A histidine on a loop, flanked by a tyrosine and an arginine on one side and a hydrophobic stretch of helix on the other, is the landmark of this binding site. It belongs to the target, the ascorbate-specific PTS system EIIA component from Shigella boydii serotype 4. Every structure and every effect on binding described here is computed, not measured.

Target sequence: MKLRDSLAENKSIRLQAEAETWQDAVKIGVDLLVAADVVEPRYYQAILDAVEQHGPYFVLAPGLAMPHGRPEEGVKKTGFALVTLKKPLEFNHEDNDPVDILITMAAVDANTHQEVGIMQIVNLFEDEENFDRLRACRTEQEVLDLIDRTNAAA

Starting minibinder, 76 residues: MSEEERELFELARDFFKKHKMTAAYKVVDDYLSGKSKSLSIMEKALILGTLAYPAYFAGDEELKEALKELKKLVRQ

A model of the two together, with the target as the first chain:
């Protein structure tokens, strides 16, 4: 599963979204995956429960979160959603707050989560200028073009 | 790096190899061998993110402790 194809096929891109809380921001991405039949609605609460138990475990880098739960918590197929926020939000992470880029990940198993999910996000942001390029995107096509250019340069 | 730091990265590398987490393994192995002199922001995210899933969701207490210490090391 390629990140680019998942976002295009599932219509799972929301740019410059407004959210008041990190929970609301996470819900935007999960709702896109629910609408695409990638996850069941219960996936959202599973992520919130995991944060309650473990803290903001999915905040990966400054400004960047990868919300995810377990495969058995309502994942139907592997897929991604992308949300950028108009206003960055605090996720109560010691080092990486505030967050304005959320890439919600649903993976059918643990290996897919790590080898397919995390790797593609890492590859996208290996060029650190891509953080600001993504923040500047205003259309789905601009996001897809950015991912395509990044993959071609690799 | 100190012996203590090396042991933590070696623990992570062994875990990645055992579980066939190829990308994270290669990043840590390159760093330990000196092929890479530093870890980028996203290389740190790959290492920590790949450990976070089994540490928190599988309840692996040894990995939780290792993850805690690795976070301190990569913050500098």
């Amino acid at each position: 599963m390629k990140l680019r194809d998942s976002l295009a096929e599932n219509k799972s891109i929301r740019l410059q979204a407004e959210a008041e809380t990190w929970q609301d921001a996470v819900k935007i991405g999960v709702d896109l995956l629910v609408a695409a039949d990638v996850v069941e609605p219960r996936y959202y609460q599973a992520i919130l429960d995991a944060v309650e138990q473990h803290g903001p475990y999915f905040v990966l880098a400054p400004g960047l979160a990868m919300p995810h739960g377990r495969p058995e918590e309502g994942v139907k197929k592997t897929g991604f959603a992308l949300v950028t926020l108009k206003k960055p939000l605090e996720f109560n992470h010691e080092d990486n707050d505030p967050v304005d880029i959320l890439i919600t990940m649903a993976a059918v198993d643990a290996n897919t989560h790590q080898e397919v999910g995390i790797m593609q996000i890492v590859n996208l942001f290996e060029d650190e200028e891509n953080f600001d390029r993504l923040r500047a995107c205003r259309t789905e096509q601009e996001v897809l073009d950015l991912i395509d250019r990044t993959n071609a340069a690799a | 790096m100190s012996e203590e730091e090396r042991e933590l990265f070696e623990l992570a590398r062994d875990f990645f190899k055992k579980h066939k987490m190829t990308a994270a393994y290669k990043v840590v192995d390159d760093y330990l061998s000196g092929k890479s002199k530093s870890l980028s922001i996203m290389e740190k995210a790959l290492i920590l993110g790949t450990l976070a899933y089994p540490a928190y969701f599988a309840g692996d207490e040894e990995l939780k402790e290792a993850l805690k210490e690795l976070k301190k090391l990569v913050r500098q």

The binder meets the target mainly through its third helix. At one end, binder M42 and L46 lie against the hydrophobic patch around target V122. Farther along, binder Y53 reaches the landmark histidine, H68, while binder Y56 and F57 sit beside target H54 and Y57. Outside this helix, binder residues 21 to 23 touch target Q114, E115 and M119, and binder R75 forms salt bridges with target E94 and D95. This design is the initial running best, and each mutant is built on whichever design holds that place.

## Mutant 1: Y56H

Y56H puts a smaller, more polar ring into the third helix. Binder Y56 rests against target H54 and Y57 and has a backbone hydrogen bond with H54. Relative to the running best, Y56H weakens the predicted association with the target.

The histidine keeps that bond and adds another to H54, but no longer packs against target Y57. Next door, binder F57 loses its backbone hydrogen bond with target R70. The added polar contact probably cannot repay these losses, and the tyrosine stays.

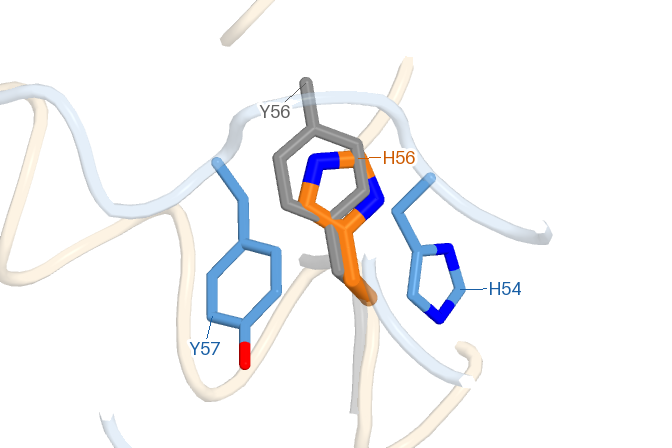
Y56H beside target H54 and Y57, with the old side chain in gray, the new one in orange and target residues in blue. Only one of the repeated predictions is pictured each time, with dashes for its possible hydrogen bonds; a bond that most other predictions lack is treated as absent in the text.

## Mutant 2: T22Y+L46F+A52Y

Consider T22Y+L46F+A52Y, which introduces three aromatic rings. Binder T22, in the second helix, has a backbone hydrogen bond with target E115. In the third helix, L46 nestles among target I118, M119 and V122, and A52 grazes target Y57. Relative to the running best, the predicted affinity is lowered.

The mutant cannot be placed reliably on the target, so its contacts are unknown. Crowding by the larger side chains is plausible, though no single substitution can be blamed.

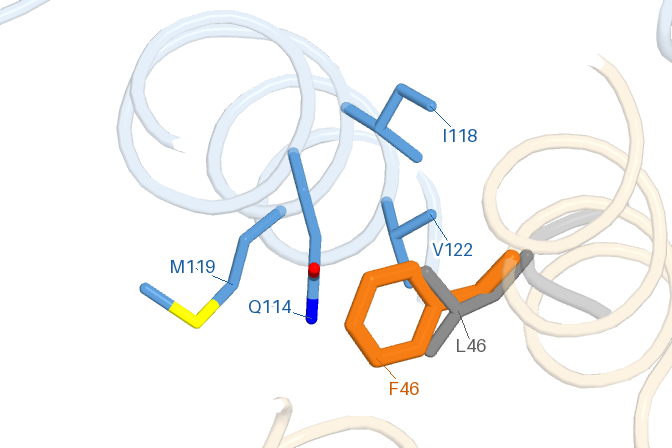
L46F with target Q114, I118, M119 and V122.

## Mutant 3: T50D+F57R+A66G

This mutant adds two charges to the third helix and a glycine to the fourth. Binder T50 leans on target Q114. F57 spreads across target A50, H54, Y57, G69 and R70, with a backbone hydrogen bond to R70, while A66 has no lasting contact. Checked in silico, T50D+F57R+A66G looks like a downgrade.

No trustworthy binding geometry emerges. An arginine near target R70 could be repelled, and glycine tends to destabilize helices, but this mutant cannot separate those possibilities.

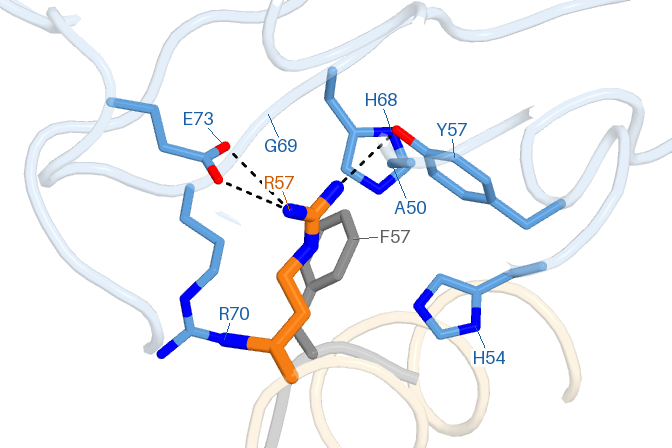
F57R among target residues including H54, Y57, H68 and R70.

## Mutant 4: I41K+M42V+G49V

All three substitutions fall in the third helix. Binder I41 brushes target A61, P62 and E128, M42 sits against L64, V122 and F125, and G49 just reaches L60 and I118. With I41K+M42V+G49V, the design is predicted to be a far poorer binder than the running best.

The modeled complex is too uncertain to read. Valine may be too short to fill the methionine's place, yet too bulky where glycine allows a close approach. The lysine also brings charge to the edge of a largely nonpolar surface.

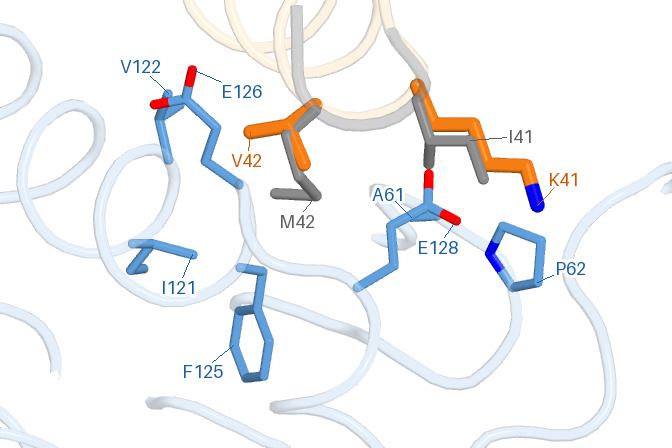
I41K+M42V with target residues including A61, P62, V122, F125 and E128.

## Mutant 5: F57T

F57T trades the ring that spans target A50, H54, Y57, G69 and R70 for a short, polar side chain. The modeled complex suggests that F57T, versus the running best, loosens binding to the target.

Threonine retains only the packing and backbone hydrogen bond with target R70. New contacts elsewhere, such as binder A52 against target Y57, do not make up the difference. Since the backbone bond survives, the likely cost is the lost nonpolar reach of the side chain.

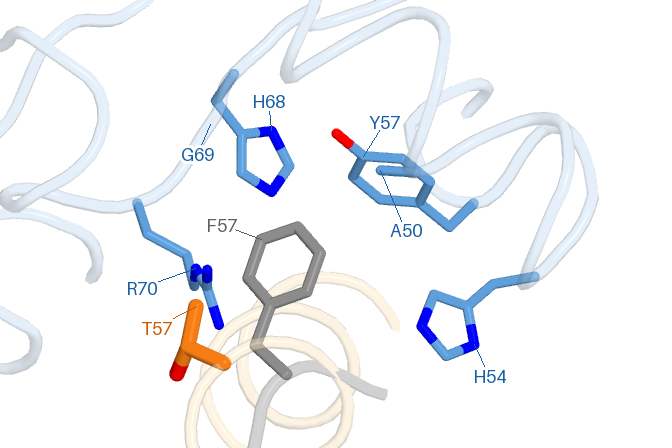
F57T with target A50, H54, Y57, H68, G69 and R70.

## Mutant 6: T22K

T22K places a positive charge in the second helix, where binder T22 has its backbone hydrogen bond with the acidic target E115. The prediction for T22K: probably a worse binder.

The lysine only skims E115, forming no salt bridge, and the backbone bond disappears. Binder L46 also loses target I118, and F57 loses its bond to R70. Opposite charges seem to offer little unless the geometry lets them pair. The starting design remains the running best.

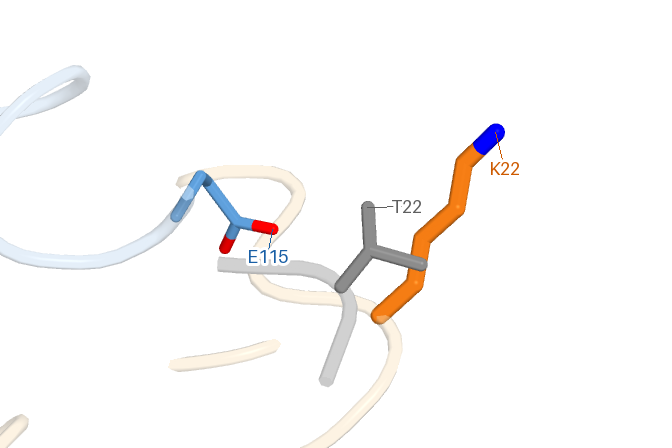
T22K beside target E115.

## Mutant 7: T22K+T50D+A52E

Here the same lysine comes with two acids in the third helix. Beforehand, binder T22 bonds with target E115, T50 contacts Q114, and A52 lightly touches Y57. Relative to the running best, T22K+T50D+A52E weakens the computed association.

Binder D50 gains a hydrogen bond to target Q114, and E52 settles against target Y57, but K22 has no stable partner. Binder L46 and Y53 lose target I118 and A110, respectively. The lysine may contribute, given its result alone, though the acids could also pay a price for shedding water at the interface.

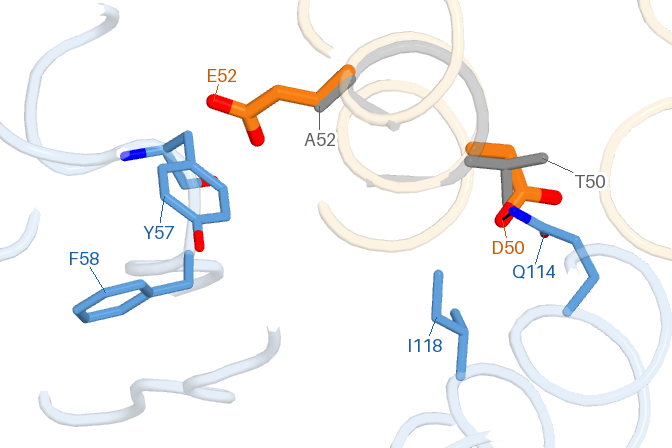
T50D+A52E with target Y57, F58, Q114 and I118.

## Mutant 8: Y53S

Consider Y53S, which removes a third-helix ring lying against target H68, A110 and H113. Relative to the running best, the predicted affinity is neither raised nor lowered.

Serine gives up the packing but makes a hydrogen bond to H68. Binder K20 and T22 also gain hydrogen bonds, to target N111 and to Q114 and E115, while some packing elsewhere fades. These gains and losses may roughly cancel, so even a well-connected aromatic residue can be replaceable. With no advantage, the substitution is not kept.

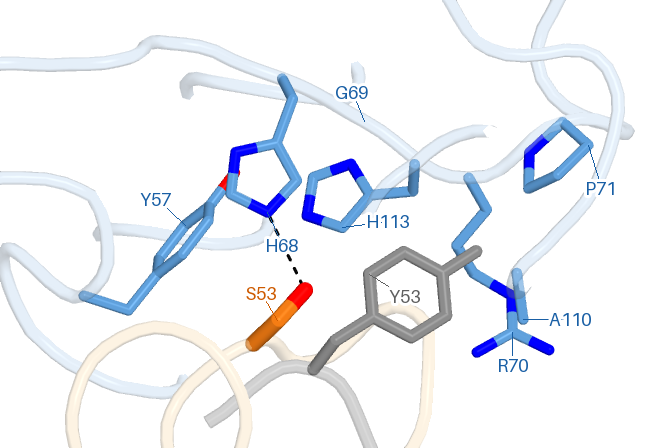
Y53S among target residues including H68, A110 and H113.

## Mutant 9: M42W+T50E+R75N

These substitutions reach three separate parts of the interface. Binder M42 contacts target L64, V122 and F125, T50 contacts Q114, and R75, in the binder's tail, pairs with E94 and D95. M42W+T50E+R75N is expected to give a much poorer binder than the running best.

The mutant has no dependable placement on the target. Tryptophan may be too large and rigid for the methionine's niche, and neutral asparagine cannot form the arginine's salt bridges. Either of these, or the new glutamate, could be responsible.

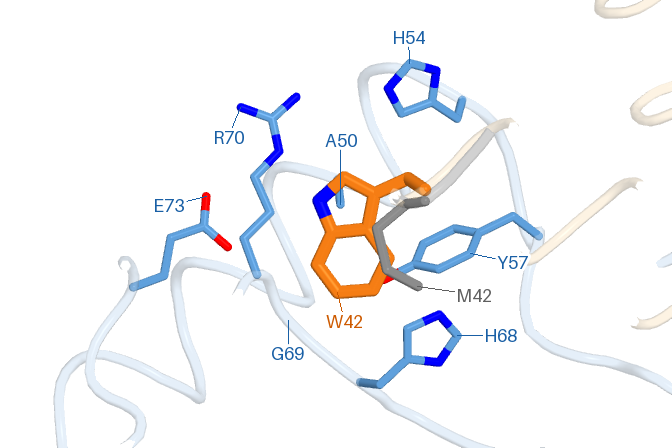
M42W, with the old binder laid onto the new pose, and target residues including H54, Y57, H68 and R70.

## Mutant 10: T50D

T50D now appears alone, putting an acid where binder T50 leans on target Q114. Checked in silico, it looks like a wash.

Aspartate still rests against Q114, although binder T22 loses its bond with target E115 and L46 loses I118. In this background, aspartate apparently serves about as well as threonine. That suggests the declines in mutants 3 and 7 involve their other substitutions. T50D is not carried forward.

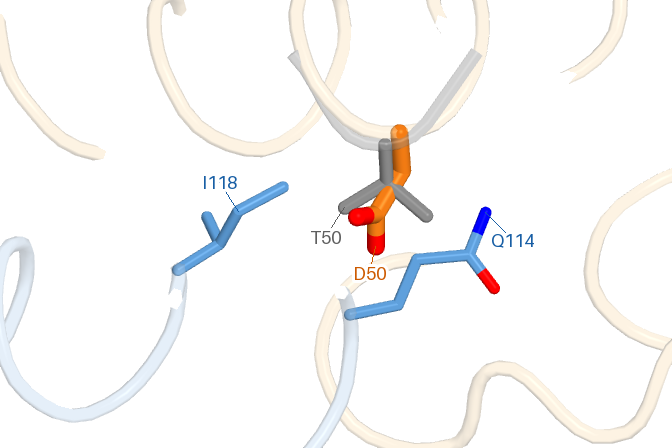
T50D with target Q114 and I118.

## Mutant 11: A58E

A58E adds an acid late in the third helix, where binder A58 makes no persistent contact with the target. The modeled complex suggests that A58E, versus the running best, tightens binding greatly.

The glutamate merely grazes target A110, and binder Y53 loses its packing against H68, so the contacts do not explain the gain. Longer-range electrostatics or an effect on the binder's own fold are possibilities. This mutant becomes the running best.

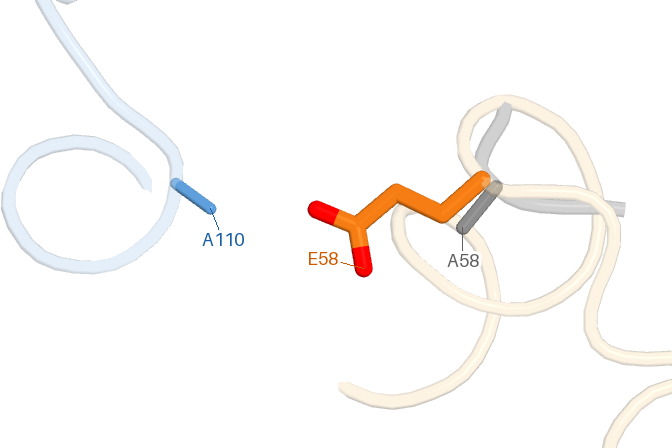
A58E near target A110.

## Mutant 12: M21N+T50S+F57M

These substitutions are added on top of A58E. Binder M21, in a loop, and T50 both lie against target Q114. F57 now contacts target A50, Y57, H68, G69 and R70, with its backbone bond to R70. The prediction for M21N+T50S+F57M: a far better binder.

Binder N21 stays against Q114, and S50 forms a hydrogen bond to it. M57 covers target Y57, H68, G69 and R70 without the backbone bond. Binder Y53 regains H68 and I41 meets E128, while L46 loses M119. Small polar groups plausibly suit the glutamine's amide, and methionine offers nonpolar reach that threonine lacks at position 57. The credit cannot be divided, and all three join the running best.

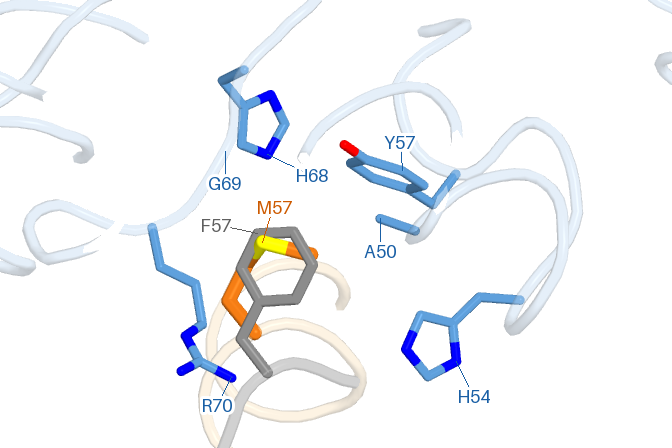
F57M with target A50, H54, Y57, H68, G69 and R70.

## Mutant 13: S38T

S38T adds a methyl group in the loop before the third helix, where binder S38 has no regular target partner. Relative to the running best, S38T does not alter the predicted association.

Threonine likewise stays off the target. Binder Y56 loses its backbone bond with target H54, apparently at little cost. The running best is unchanged.

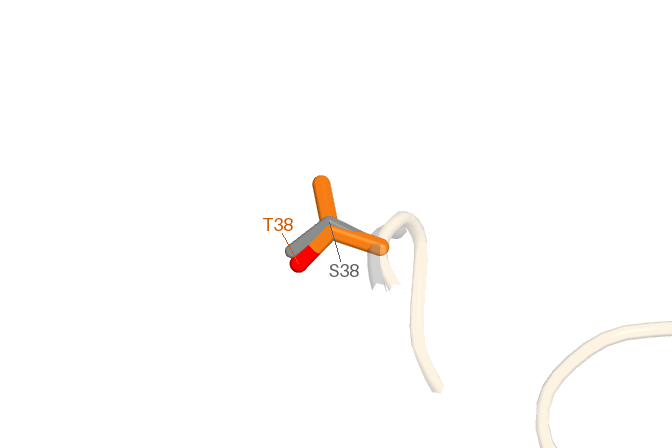
S38T, with no target residue close enough to be drawn.

## Mutant 14: A24P

Consider A24P, in the second helix, where binder A24 does not steadily engage the target. The computed affinity is neither raised nor lowered relative to the running best.

Proline makes only glancing contact with target Q114. It often disrupts helices, but is better tolerated in their first turn, which may be why it does no evident harm here. The alanine is retained.

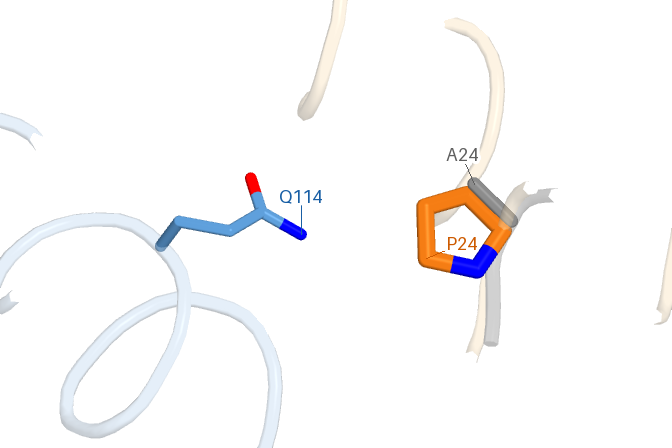
A24P near target Q114.

## Mutant 15: L46I+S50D+Y56L

These substitutions run along the binding face of the third helix. Binder L46 touches target V122, S50 bonds to Q114, and Y56 lies against H54 and Y57 with a backbone bond to H54. Checked in silico, L46I+S50D+Y56L looks like a major downgrade.

The binder's position is too uncertain for contacts to be assigned. Altered branching at 46, a charge at 50 and the missing ring at 56 could each disturb the fit.

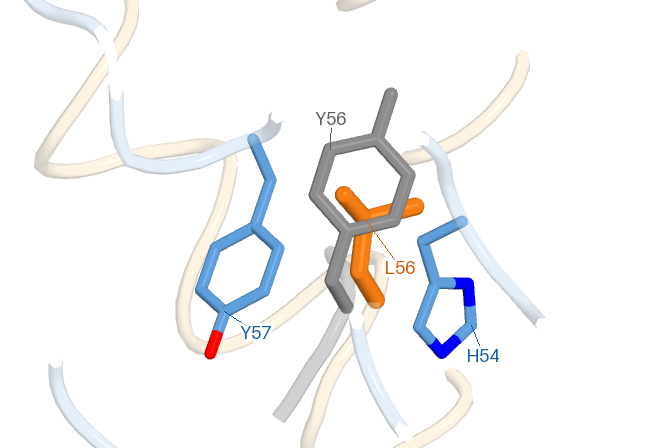
Y56L beside target H54 and Y57.

## Mutant 16: S2T+S38T+L73A

Binder S2 and S38 lie in loops and L73 in the fourth helix, and none has a sustained contact with the target. With S2T+S38T+L73A, the design is predicted to be a slightly better binder than the running best.

The new residues also stay off the target, so their contacts offer no explanation. S38T alone makes no difference, which points to an indirect effect of the other two or of the combination. All three are carried forward.

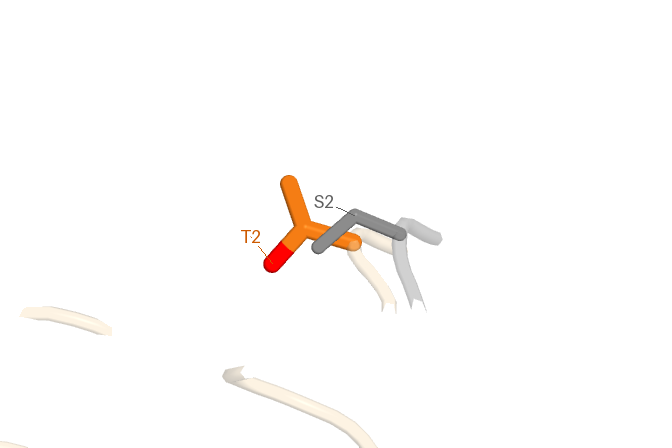
S2T, with no target residue near enough to appear.

## Mutant 17: N21L+Y56F+M57Y

This mutant removes polar groups at 21 and 56 and puts a ring back at 57. Binder N21 now has a hydrogen bond to target Q114, Y56 contacts H54 and Y57, and M57 covers target Y57, H68, G69 and R70. The modeled complex suggests that N21L+Y56F+M57Y, versus the running best, loosens binding sharply.

Binder L21 touches target N111 and Q114 without the hydrogen bond, and F56 keeps its packing but loses the backbone bond with H54. The binder's new tyrosine holds on to target R70 and bonds to E72, leaving target Y57, H68 and G69. That retreat resembles the one with F57T and may matter, though the lost hydrogen bonds could matter as much.

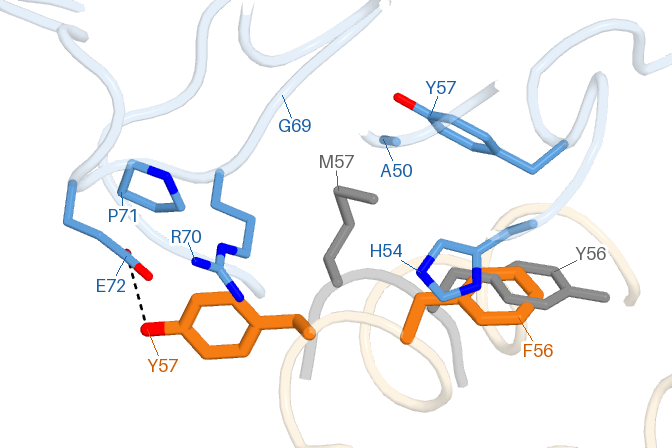
Y56F+M57Y with target residues including H54, Y57, R70 and E72.

## Mutant 18: S50D

S50D replaces the third-helix serine that makes a hydrogen bond to target Q114. The prediction for S50D: a far worse binder.

Aspartate scarcely reaches target Q114 and I118, and binder N21 loses its own bond to Q114 too. Extra packing by binder M42 and L46 does not compensate. The same aspartate is neutral in mutant 10, where it replaces a threonine with no such bond. Here it probably dismantles a small hydrogen-bond network, showing how a residue's effect depends on what it replaces and on its neighbors.

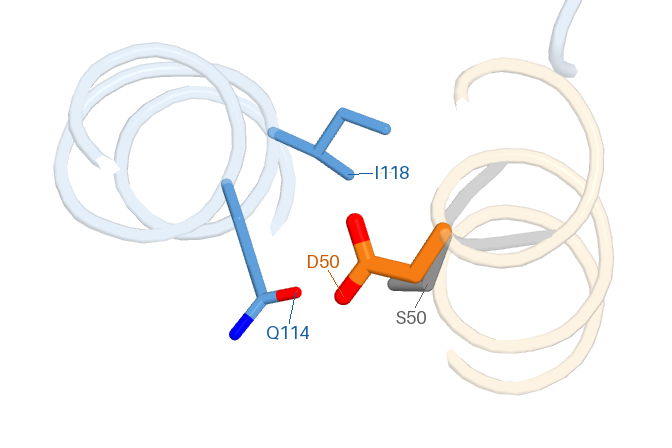
S50D with target Q114 and I118.

## What the target wants

The overall best design is mutant 16, carrying S2T+M21N+S38T+T50S+F57M+A58E+L73A. It is predicted to bind far better than the start, and its interface is modeled with confidence.

Final sequence: MTEEERELFELARDFFKKHKNTAAYKVVDDYLSGKSKTLSIMEKALILGSLAYPAYMEGDEELKEALKELKKAVRQ

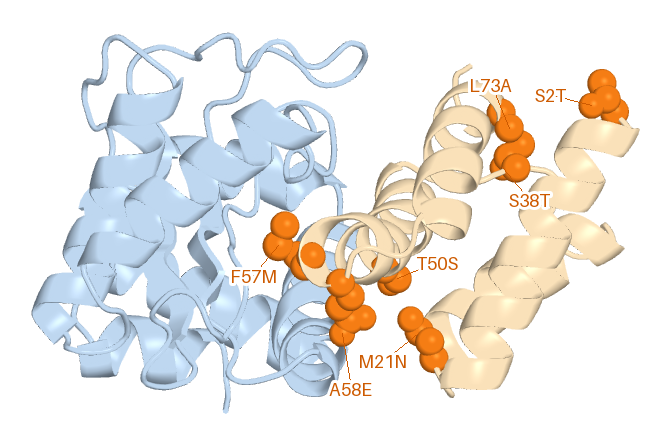
The whole final complex, with the target in pale blue, the binder in pale orange and side chains that differ from the start as orange spheres.

The predictions favor a helix with a mostly nonpolar binding face. Binder M42 and L46 cover the patch formed by target V122, F125 and F131, supported by A45 against L60, I41 against E128 and, from the second helix, A23 against M119. At the other end, they favor tyrosine at 56 against target H54 and Y57, and a long nonpolar side chain such as methionine at 57, reaching target Y57 and the loop from H68 to R70. Binder Y53 also touches H68, although serine does about as well in the starting background.

Around target Q114, the favored design uses small, neutral hydrogen-bonding residues, N21 and S50. It keeps R75 opposite target E94 and D95, a pairing never tested alone. Glutamate at 58 gives a large predicted gain by itself, despite almost no contact.

The predictions disfavor histidine at 56, threonine at 57, probably lysine at 22, and aspartate at 50 once the hydrogen bonds to Q114 are in place. They also urge caution with bulkier or beta-branched residues at 42 and 46, although that evidence comes only from combined substitutions.